Interviewer: The target is translation initiation factor IF-3 from Pseudomonadota, possibly a single domain of it: MGDCNISTPDNKQNRKNQEIRVPRVRVIGSDGEMVGVLSRDEALAKAEEEGLDLVEIQPQADPPVCKIMDFGKFKFEQQKMANEAKKKTKQVE

The starting antibody Fv, numbered sequentially along each chain, is: VH: QVQLVQSGAEVKKPGASVKVSCKASGYTFTGLFMSWVRQAPGQGLEWMGWIDPDSGATNYAQKLQGRVTMTTDTSTSTAYMELRSLRSDDTAVYYCARLDFLIPFALDLWGRGTLVTVSS VL: DIQMTQSPSSVSASVGDRVTITCRASQGIYSELAWYQQKPGKAPKLLIYAASKLQSGVPSRFSGSGSGTDFTLTISSLQPEDFATYYCQQILKSPVTFGGGTKVEIK

Co-folded model of the target and the binder:
């Protein structure tokens, strides 16, 4: 788990799409582009144009940081990494 | 300790390719972008692009589009930058640098650099 | 693309002097600007993020100010170890461009 997730992960999910209520967000595009600071509505529209979700990855930033991604795939990959970590000896250097 | 360890210096001829590695340790590799920045001798810093290790998505500087490929191997926490069709003006120190999305929002951790010399 | 114009390209100053380096963006970048220090033969080191916030471990004689298009890095009392080249970088949008650098030389 990277520094991007600053809250305890128990039962907490990243806010996505309409759950994001702030007026402006910093947007990272699905292609890794730093898009810039957009209004909430512009950010939502950009994600919709690509058939993807707007996911708040750093809610405590000012403005909050969002990433355009497939949220279902994101949740799947997070579960996969958690399962693999359980199989390995945990070592944090 | 949190660090980025890069592969050693390389000498190449024009037209060849080079692949520089950057091994991350001490933080969750897939959580942050890995950036590549180069610096020609006596010159300033030039952003080359970055990769999201989580998705594999890449964003390259336009002047390098078509010649650069950035990849990662998440099982070894290693990022790679390959530059093809080398020219003498590609002689530079190549840095990997982590993009932190929290505080600071900046390139907060850098490798020591890899000198790539392109000469006849 | 956002162009970052940094000035001066070099400055020669004495220990104890106040040194000011400026960075100008070709369009507004809010406070999405970082400053880096690079000593010869070494990798850059982050000094300032978000235009004015001091990175952990950086001496308090370094400060940053500005927003929009005009930004300043100030060294309030130059020390011998501050001999280096300083770069600004806009981090608002790709490509995240650097300024041309300012070399600080100590007399």
């Amino acid at each position: 788990m990277g520094d991007c997730n600053i809250s305890t992960p128990d039962n907490k999910q990243n806010r996505k799409n309409q759950e994001i209520r702030v007026p402006r967000v910093r947007v990272i595009g699905s292609d890794g582009e730093m898009v810039g600071v957009l209004s909430r509505d512009e950010a939502l529209a950009k994600a919709e144009e690509e058939g993807l979700d707007l996911v708040e990855i750093q809610p405590q930033a000012d403005p909050p940081v969002c990433k355009i991604m497939d949220f279902g795939k994101f949740k799947f990959e997070q579960q996969k990494m958690a399962n693999e970590a359980k199989k390995k000896t945990k070592q944090v250097e | 300790q949190v660090q980025l360890v890069q592969s050693g210096a390389e000498v190449k001829k024009p037209g060849a390719s080079v692949k520089v590695s950057c091994k991350a340790s001490g933080y969750t590799f897939t959580g942050l972008f890995m950036s590549w920045v180069r610096q020609a001798p006596g010159q300033g810093l030039e952003w080359m692009g970055w990769i999201d290790p989580d998705s594999g998505a890449t964003n390259y500087a336009q002047k390098l589009q078509g010649r650069v490929t950035m990849t990662t191997d998440t099982s070894t926490s290693t990022a790679y930058m390959e530059l093809r069709s080398l020219r003498s003006d590609d002689t530079a120190v190549y840095y990997c640098a982590r993009l932190d999305f929290l505080i600071p929002f900046a390139l907060d951790l850098w490798g020591r650099g890899t000198l790539v010399t392109v000469s006849s | 693309d956002i162009q970052m114009t940094q000035s001066p390209s070099s400055v020669s100053a004495s220990v104890g002097d106040r040194v000011t380096i400026t960075c100008r963006a070709s369009q507004g970048i809010y406070s999405e600007l970082a400053w880096y220090q690079q000593k010869p033969g070494k990798a850059p080191k982050l000094l300032i993020y978000a235009a004015s916030k001091l990175q952990s471990g950086v001496p308090s004689r370094f400060s940053g100010s500005g927003s929009g298009t005009d930004f300043t890095l100030t060294i309030s009392s130059l020390q011998p170890e501050d001999f280096a080249t300083y770069y600004c970088q806009q981090i608002l949008k790709s490509p995240v461009t650097f300024g041309g650098g300012t070399k600080v030389e100590i007399k």

Designer: Every structure and outcome here is a computed prediction of the interface, and none has been confirmed by experiment.

Interviewer: The first design makes the heavy-chain change G31D, in CDR-H1, where the glycine has no steady contact with the target. What does an acid do there?

Designer: It is expected to make little difference, so the starting design remains the running best. The aspartate finds no lasting partner either, which probably leaves its charge with nothing to contribute.

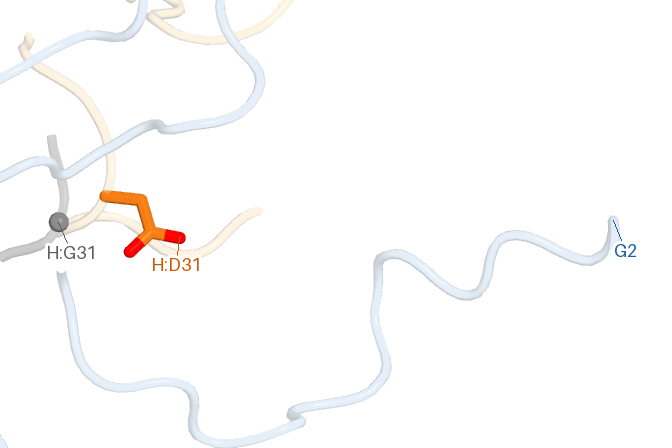
Heavy-chain G31D near target G2, with the old side chain in gray, the new one in orange and target residues in blue. Dashes in these pictures mark polar contacts in a single prediction; the discussion ignores those that don't recur across predictions.

Interviewer: Next come light-chain Y30S and E32M, both in CDR-L1. Y30 grazes target V37, while E32 lies against target R26 and forms a salt bridge with it.

Designer: The pair is expected to hurt and is dropped. No reliable bound arrangement emerges. Methionine cannot pair with arginine's positive charge, so losing the salt bridge is a plausible cause, though shrinking the tyrosine may also matter.

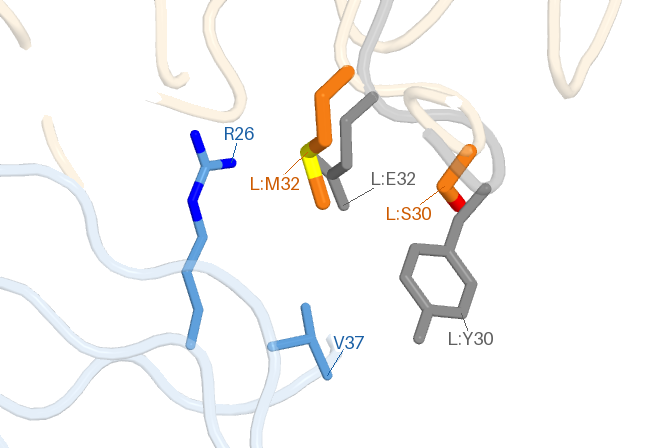
Light-chain Y30S and E32M, shown with target R26 and V37.

Interviewer: What about light-chain Y30M with heavy-chain F101L? The tyrosine has that faint contact with target V37, and the phenylalanine, in CDR-H3, rests on target I28.

Designer: Together they are expected to help, and this becomes the running best. Heavy-chain L101 still meets I28, and light-chain M30 now sits properly against V37. A flexible, nonpolar methionine may fit that valine better than a rigid ring does, but either change could account for the gain.

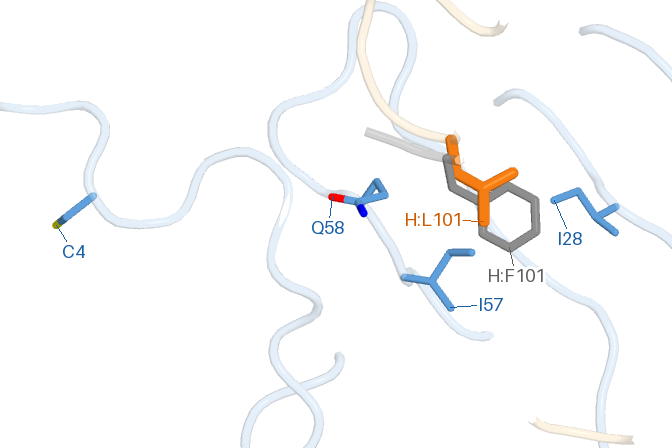
Heavy-chain F101L, shown with target C4, I28, I57 and Q58.

Interviewer: Heavy-chain F105, also in CDR-H3, contacts target R26, M34 and V65. How does F105N fare?

Designer: I expect it to hurt, so the phenylalanine stays. The prediction no longer settles on a trustworthy complex. An aromatic ring can cover methionine, valine and the flank of an arginine at once, whereas a small polar amide probably leaves that surface poorly filled.

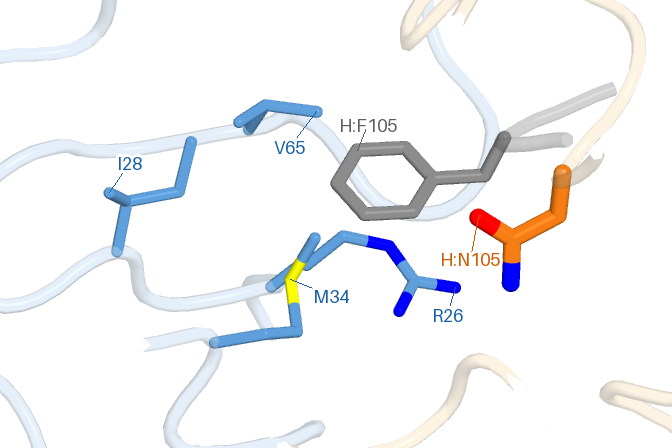
Heavy-chain F105N, shown with target R26, I28, M34 and V65.

Interviewer: Now take heavy-chain F33W and F105W with light-chain L92H. F33 leans on target I28, F105 covers that same patch, and L92, in CDR-L3, lies against target G36.

Designer: This combination is expected to hurt badly, and none of it is kept. The antibody cannot be placed on the target with confidence. Two tryptophans may crowd spaces that suit phenylalanine, and histidine brings polarity to a nonpolar contact, but I cannot separate the three effects.

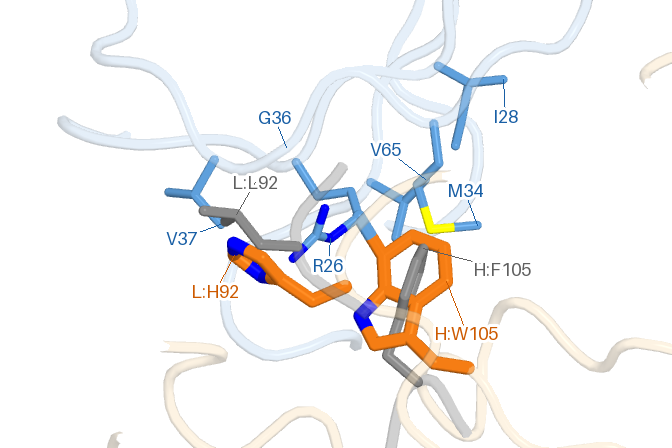
Heavy-chain F105W and light-chain L92H, shown with target R26, I28, M34, G36, V37 and V65.

Interviewer: The next design has heavy-chain N59D and L102E. N59, in CDR-H2, touches target G32 and E33, and L102, in CDR-H3, touches target Q58, Q60 and A61.

Designer: These are expected to hurt a great deal, leaving the running best as it is. There is no dependable binding geometry to inspect. Both add negative charge near acidic target loops, one holding D31 and E33 and the other D62, so repulsion at either site is a reasonable guess.

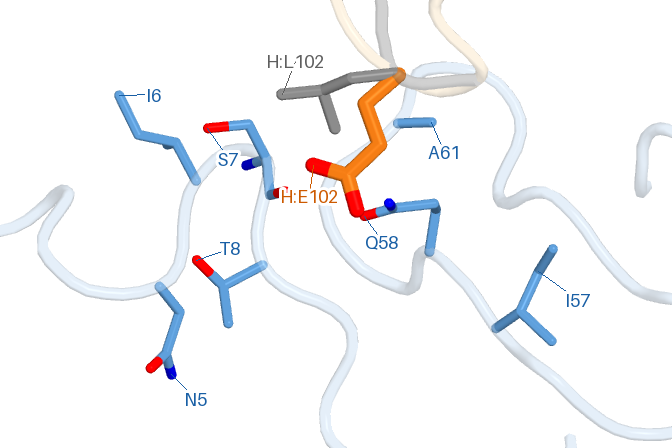
Heavy-chain L102E laid onto the earlier design's pose, with target N5, I6, S7, T8, I57, Q58 and A61.

Interviewer: Light-chain S94, in CDR-L3, hydrogen bonds to the backbone of target M34, including a bond between the two backbones. What happens with S94T?

Designer: That change is expected to help and joins the running best. Threonine keeps both hydrogen bonds and adds packing against target E33 and M34, although heavy-chain N59 loses touch with E33. The extra methyl group probably fills a little space while the hydroxyl remains available for bonding.

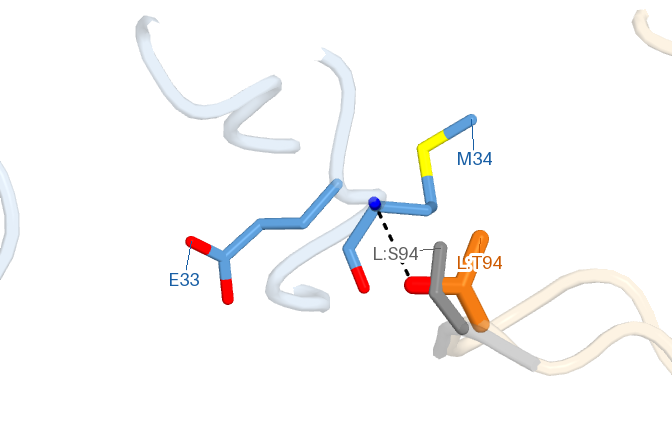
Light-chain S94T, shown with target E33 and M34.

Interviewer: And heavy-chain A57E, in CDR-H2, where the alanine sits against target D31?

Designer: It is expected to hurt, so alanine is retained. The glutamate does form a salt bridge with target K67, but the contact with D31 goes. Heavy-chain D52 already pairs with that lysine in the starting design, and another acid so near target D31 may cost more than the bridge returns.

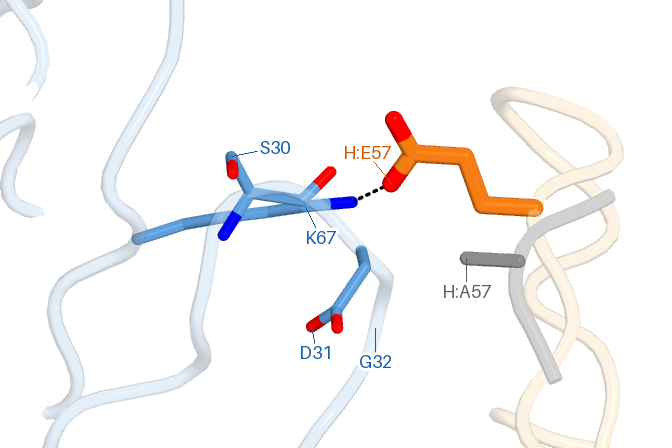
Heavy-chain A57E, shown with target S30, D31, G32 and K67.

Interviewer: Heavy-chain L102 now rests on target Q60 and A61. What does L102G do?

Designer: Removing the side chain is expected to help, giving a new running best. The glycine only brushes target Q58 and A61, while neighboring heavy-chain I103 gains a contact with A61. Less bulk or a freer backbone may let CDR-H3 settle more comfortably beside this target loop.

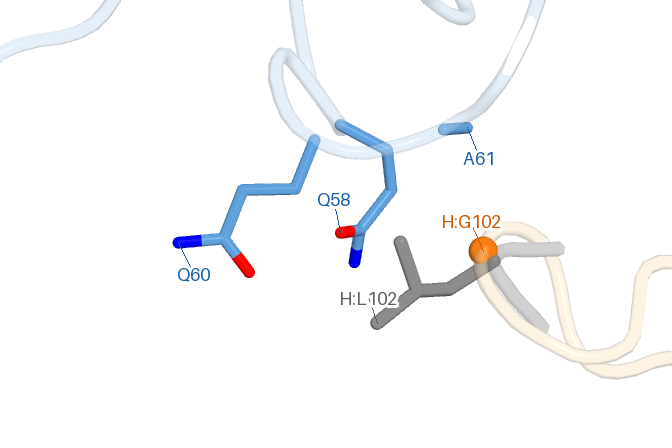
Heavy-chain L102G, shown with target Q58, Q60 and A61.

Interviewer: Light-chain V96, in CDR-L3, makes no consistent target contact. How about V96L?

Designer: I expect no real effect, and the running best keeps valine. The longer leucine just reaches target M34, and heavy-chain F33 picks up target K67. Meanwhile heavy-chain A57, L101 and I103 lose their respective contacts with target D31, I28 and A61. The gains and losses may simply cancel.

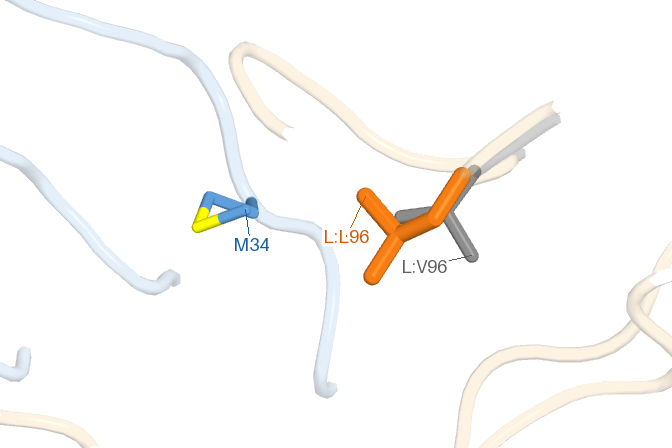
Light-chain V96L, shown with target M34.

Interviewer: Heavy-chain F33, in CDR-H1, lies against target I28. What is the prediction for F33Y?

Designer: The added hydroxyl is expected to hurt, so the change is set aside. Tyrosine still lies against I28, and the contacts alone do not explain the decline. Perhaps the hydroxyl is partly buried without a hydrogen-bond partner.

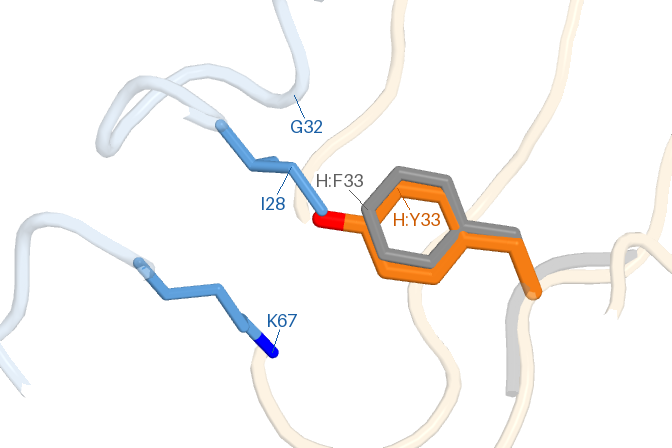
Heavy-chain F33Y, shown with target I28, G32 and K67.

Interviewer: Suppose heavy-chain F33Y, at that I28 contact, comes with heavy-chain S55D. The serine, in CDR-H2, has no regular partner on the target.

Designer: Compared with the running best, that is expected to hurt, and neither change is adopted. Y33 stays on I28, D55 forms a salt bridge with target K67, and light-chain K53 gains one with target D62. However, heavy-chain A57 leaves target D31 and heavy-chain L101 leaves I28. Since F33Y is unfavorable alone, the aspartate may not be at fault, but the new bridges do not rescue the design.

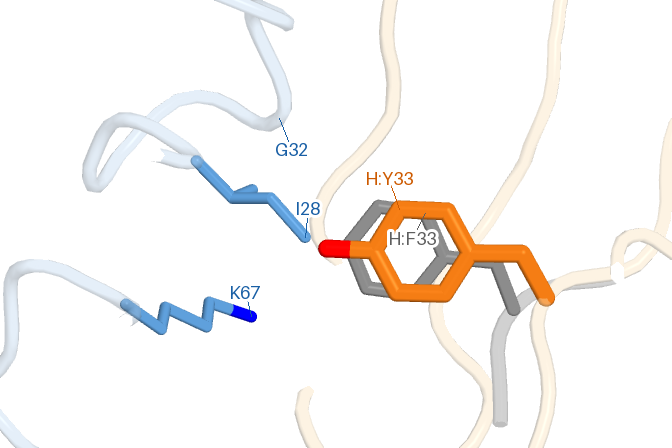
Heavy-chain F33Y in the design that also carries S55D, shown with target I28, G32 and K67.

Interviewer: Light-chain T94 nestles against target E33 and M34 and hydrogen bonds to the M34 backbone. What about T94L?

Designer: Leucine is expected to hurt severely, so threonine stays. The model yields no convincing placement of the antibody. Leucine lacks the hydroxyl shared by serine and threonine, and its bulk may push the two backbones too far apart to bond.

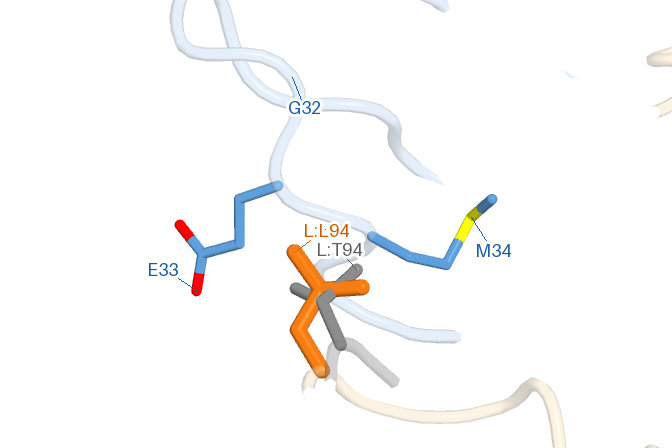
Light-chain T94L laid onto the earlier design's pose, with target G32, E33 and M34.

Interviewer: Another design combines heavy-chain F33Y and S55D with light-chain S31D, in CDR-L1. F33 contacts target I28, and neither serine holds a steady contact.

Designer: The three are expected to hurt, and the running best stands. Light-chain D31 finds no stable partner. Y33 remains on I28, and the bridges from heavy-chain D55 to target K67 and light-chain K53 to target D62 reappear. Heavy-chain A57, L101 and I103 all lose contacts. The tyrosine, common to these three designs, remains the likeliest liability.

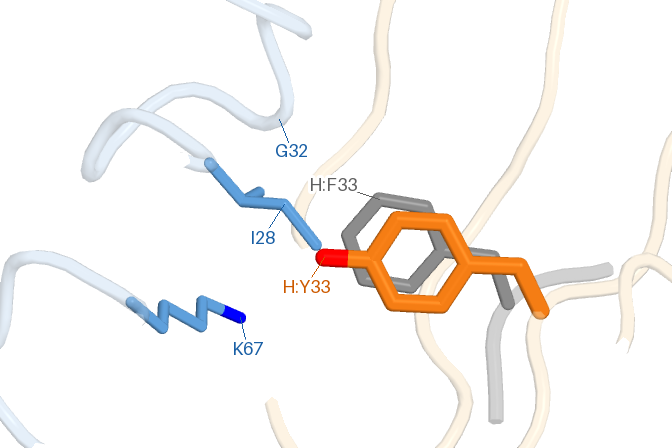
Heavy-chain F33Y in the design that also carries heavy-chain S55D and light-chain S31D, shown with target I28, G32 and K67.

Interviewer: Consider heavy-chain D100E, in CDR-H3, with light-chain I91N and V96L, in CDR-L3. D100 and V96 have no steady target contacts, while the backbone of I91 hydrogen bonds to target R26.

Designer: This set is expected to help, and all three enter the running best. N91 preserves the backbone bond, E100 has no lasting target contact, and L96 grazes target M34. Heavy-chain A57, L101 and I103 lose the same contacts as with V96L alone. That change is neutral by itself, so the gain probably involves the other two or the combination. The contacts do not reveal how, though the loops may support each other better.

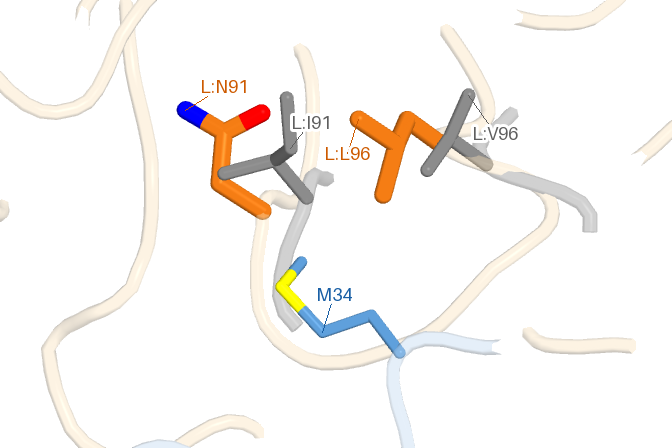
Light-chain I91N and V96L, shown with target M34.

Interviewer: Which design is best overall?

Designer: That one, with heavy-chain D100E, F101L and L102G and light-chain Y30M, I91N, S94T and V96L. Its interface is predicted with confidence and is expected to be far better than the starting one. Its sequence is: VH: QVQLVQSGAEVKKPGASVKVSCKASGYTFTGLFMSWVRQAPGQGLEWMGWIDPDSGATNYAQKLQGRVTMTTDTSTSTAYMELRSLRSDDTAVYYCARLELGIPFALDLWGRGTLVTVSS VL: DIQMTQSPSSVSASVGDRVTITCRASQGIMSELAWYQQKPGKAPKLLIYAASKLQSGVPSRFSGSGSGTDFTLTISSLQPEDFATYYCQQNLKTPLTFGGGTKVEIK

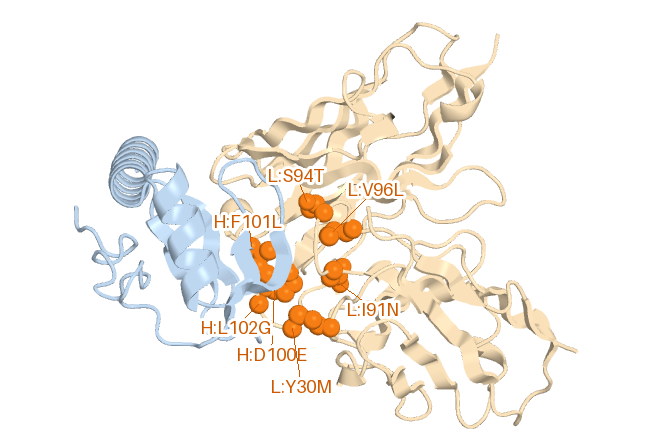
The whole final complex, with the target in pale blue, the binder in pale orange and side chains that differ from the start as orange spheres.

Interviewer: So what does this target want from a binder?

Designer: The predictions favor nonpolar cover for its strands, held in place by a few polar links. Heavy-chain F33 covers target I28, and heavy-chain F105 covers R26, M34 and V65, with phenylalanine preferred over the alternatives tried at both. Light-chain M30 and L92 supply aliphatic contacts around target G36 and V37.

Target R26 takes a salt bridge from light-chain E32 and a backbone hydrogen bond from light-chain 91, while target K67 pairs with heavy-chain D52. At target G32, heavy-chain W50 bonds to the backbone and heavy-chain N59 packs alongside. The target M34 backbone favors a small hydroxyl-bearing residue at light-chain 94, especially threonine, and heavy-chain 102 does best as glycine.

The predictions argue against a bulky nonpolar residue at light-chain 94, tyrosine at heavy-chain 33 and a small polar residue at heavy-chain 105. They also discourage extra acids beside the target's acidic loops, even where a new salt bridge can form.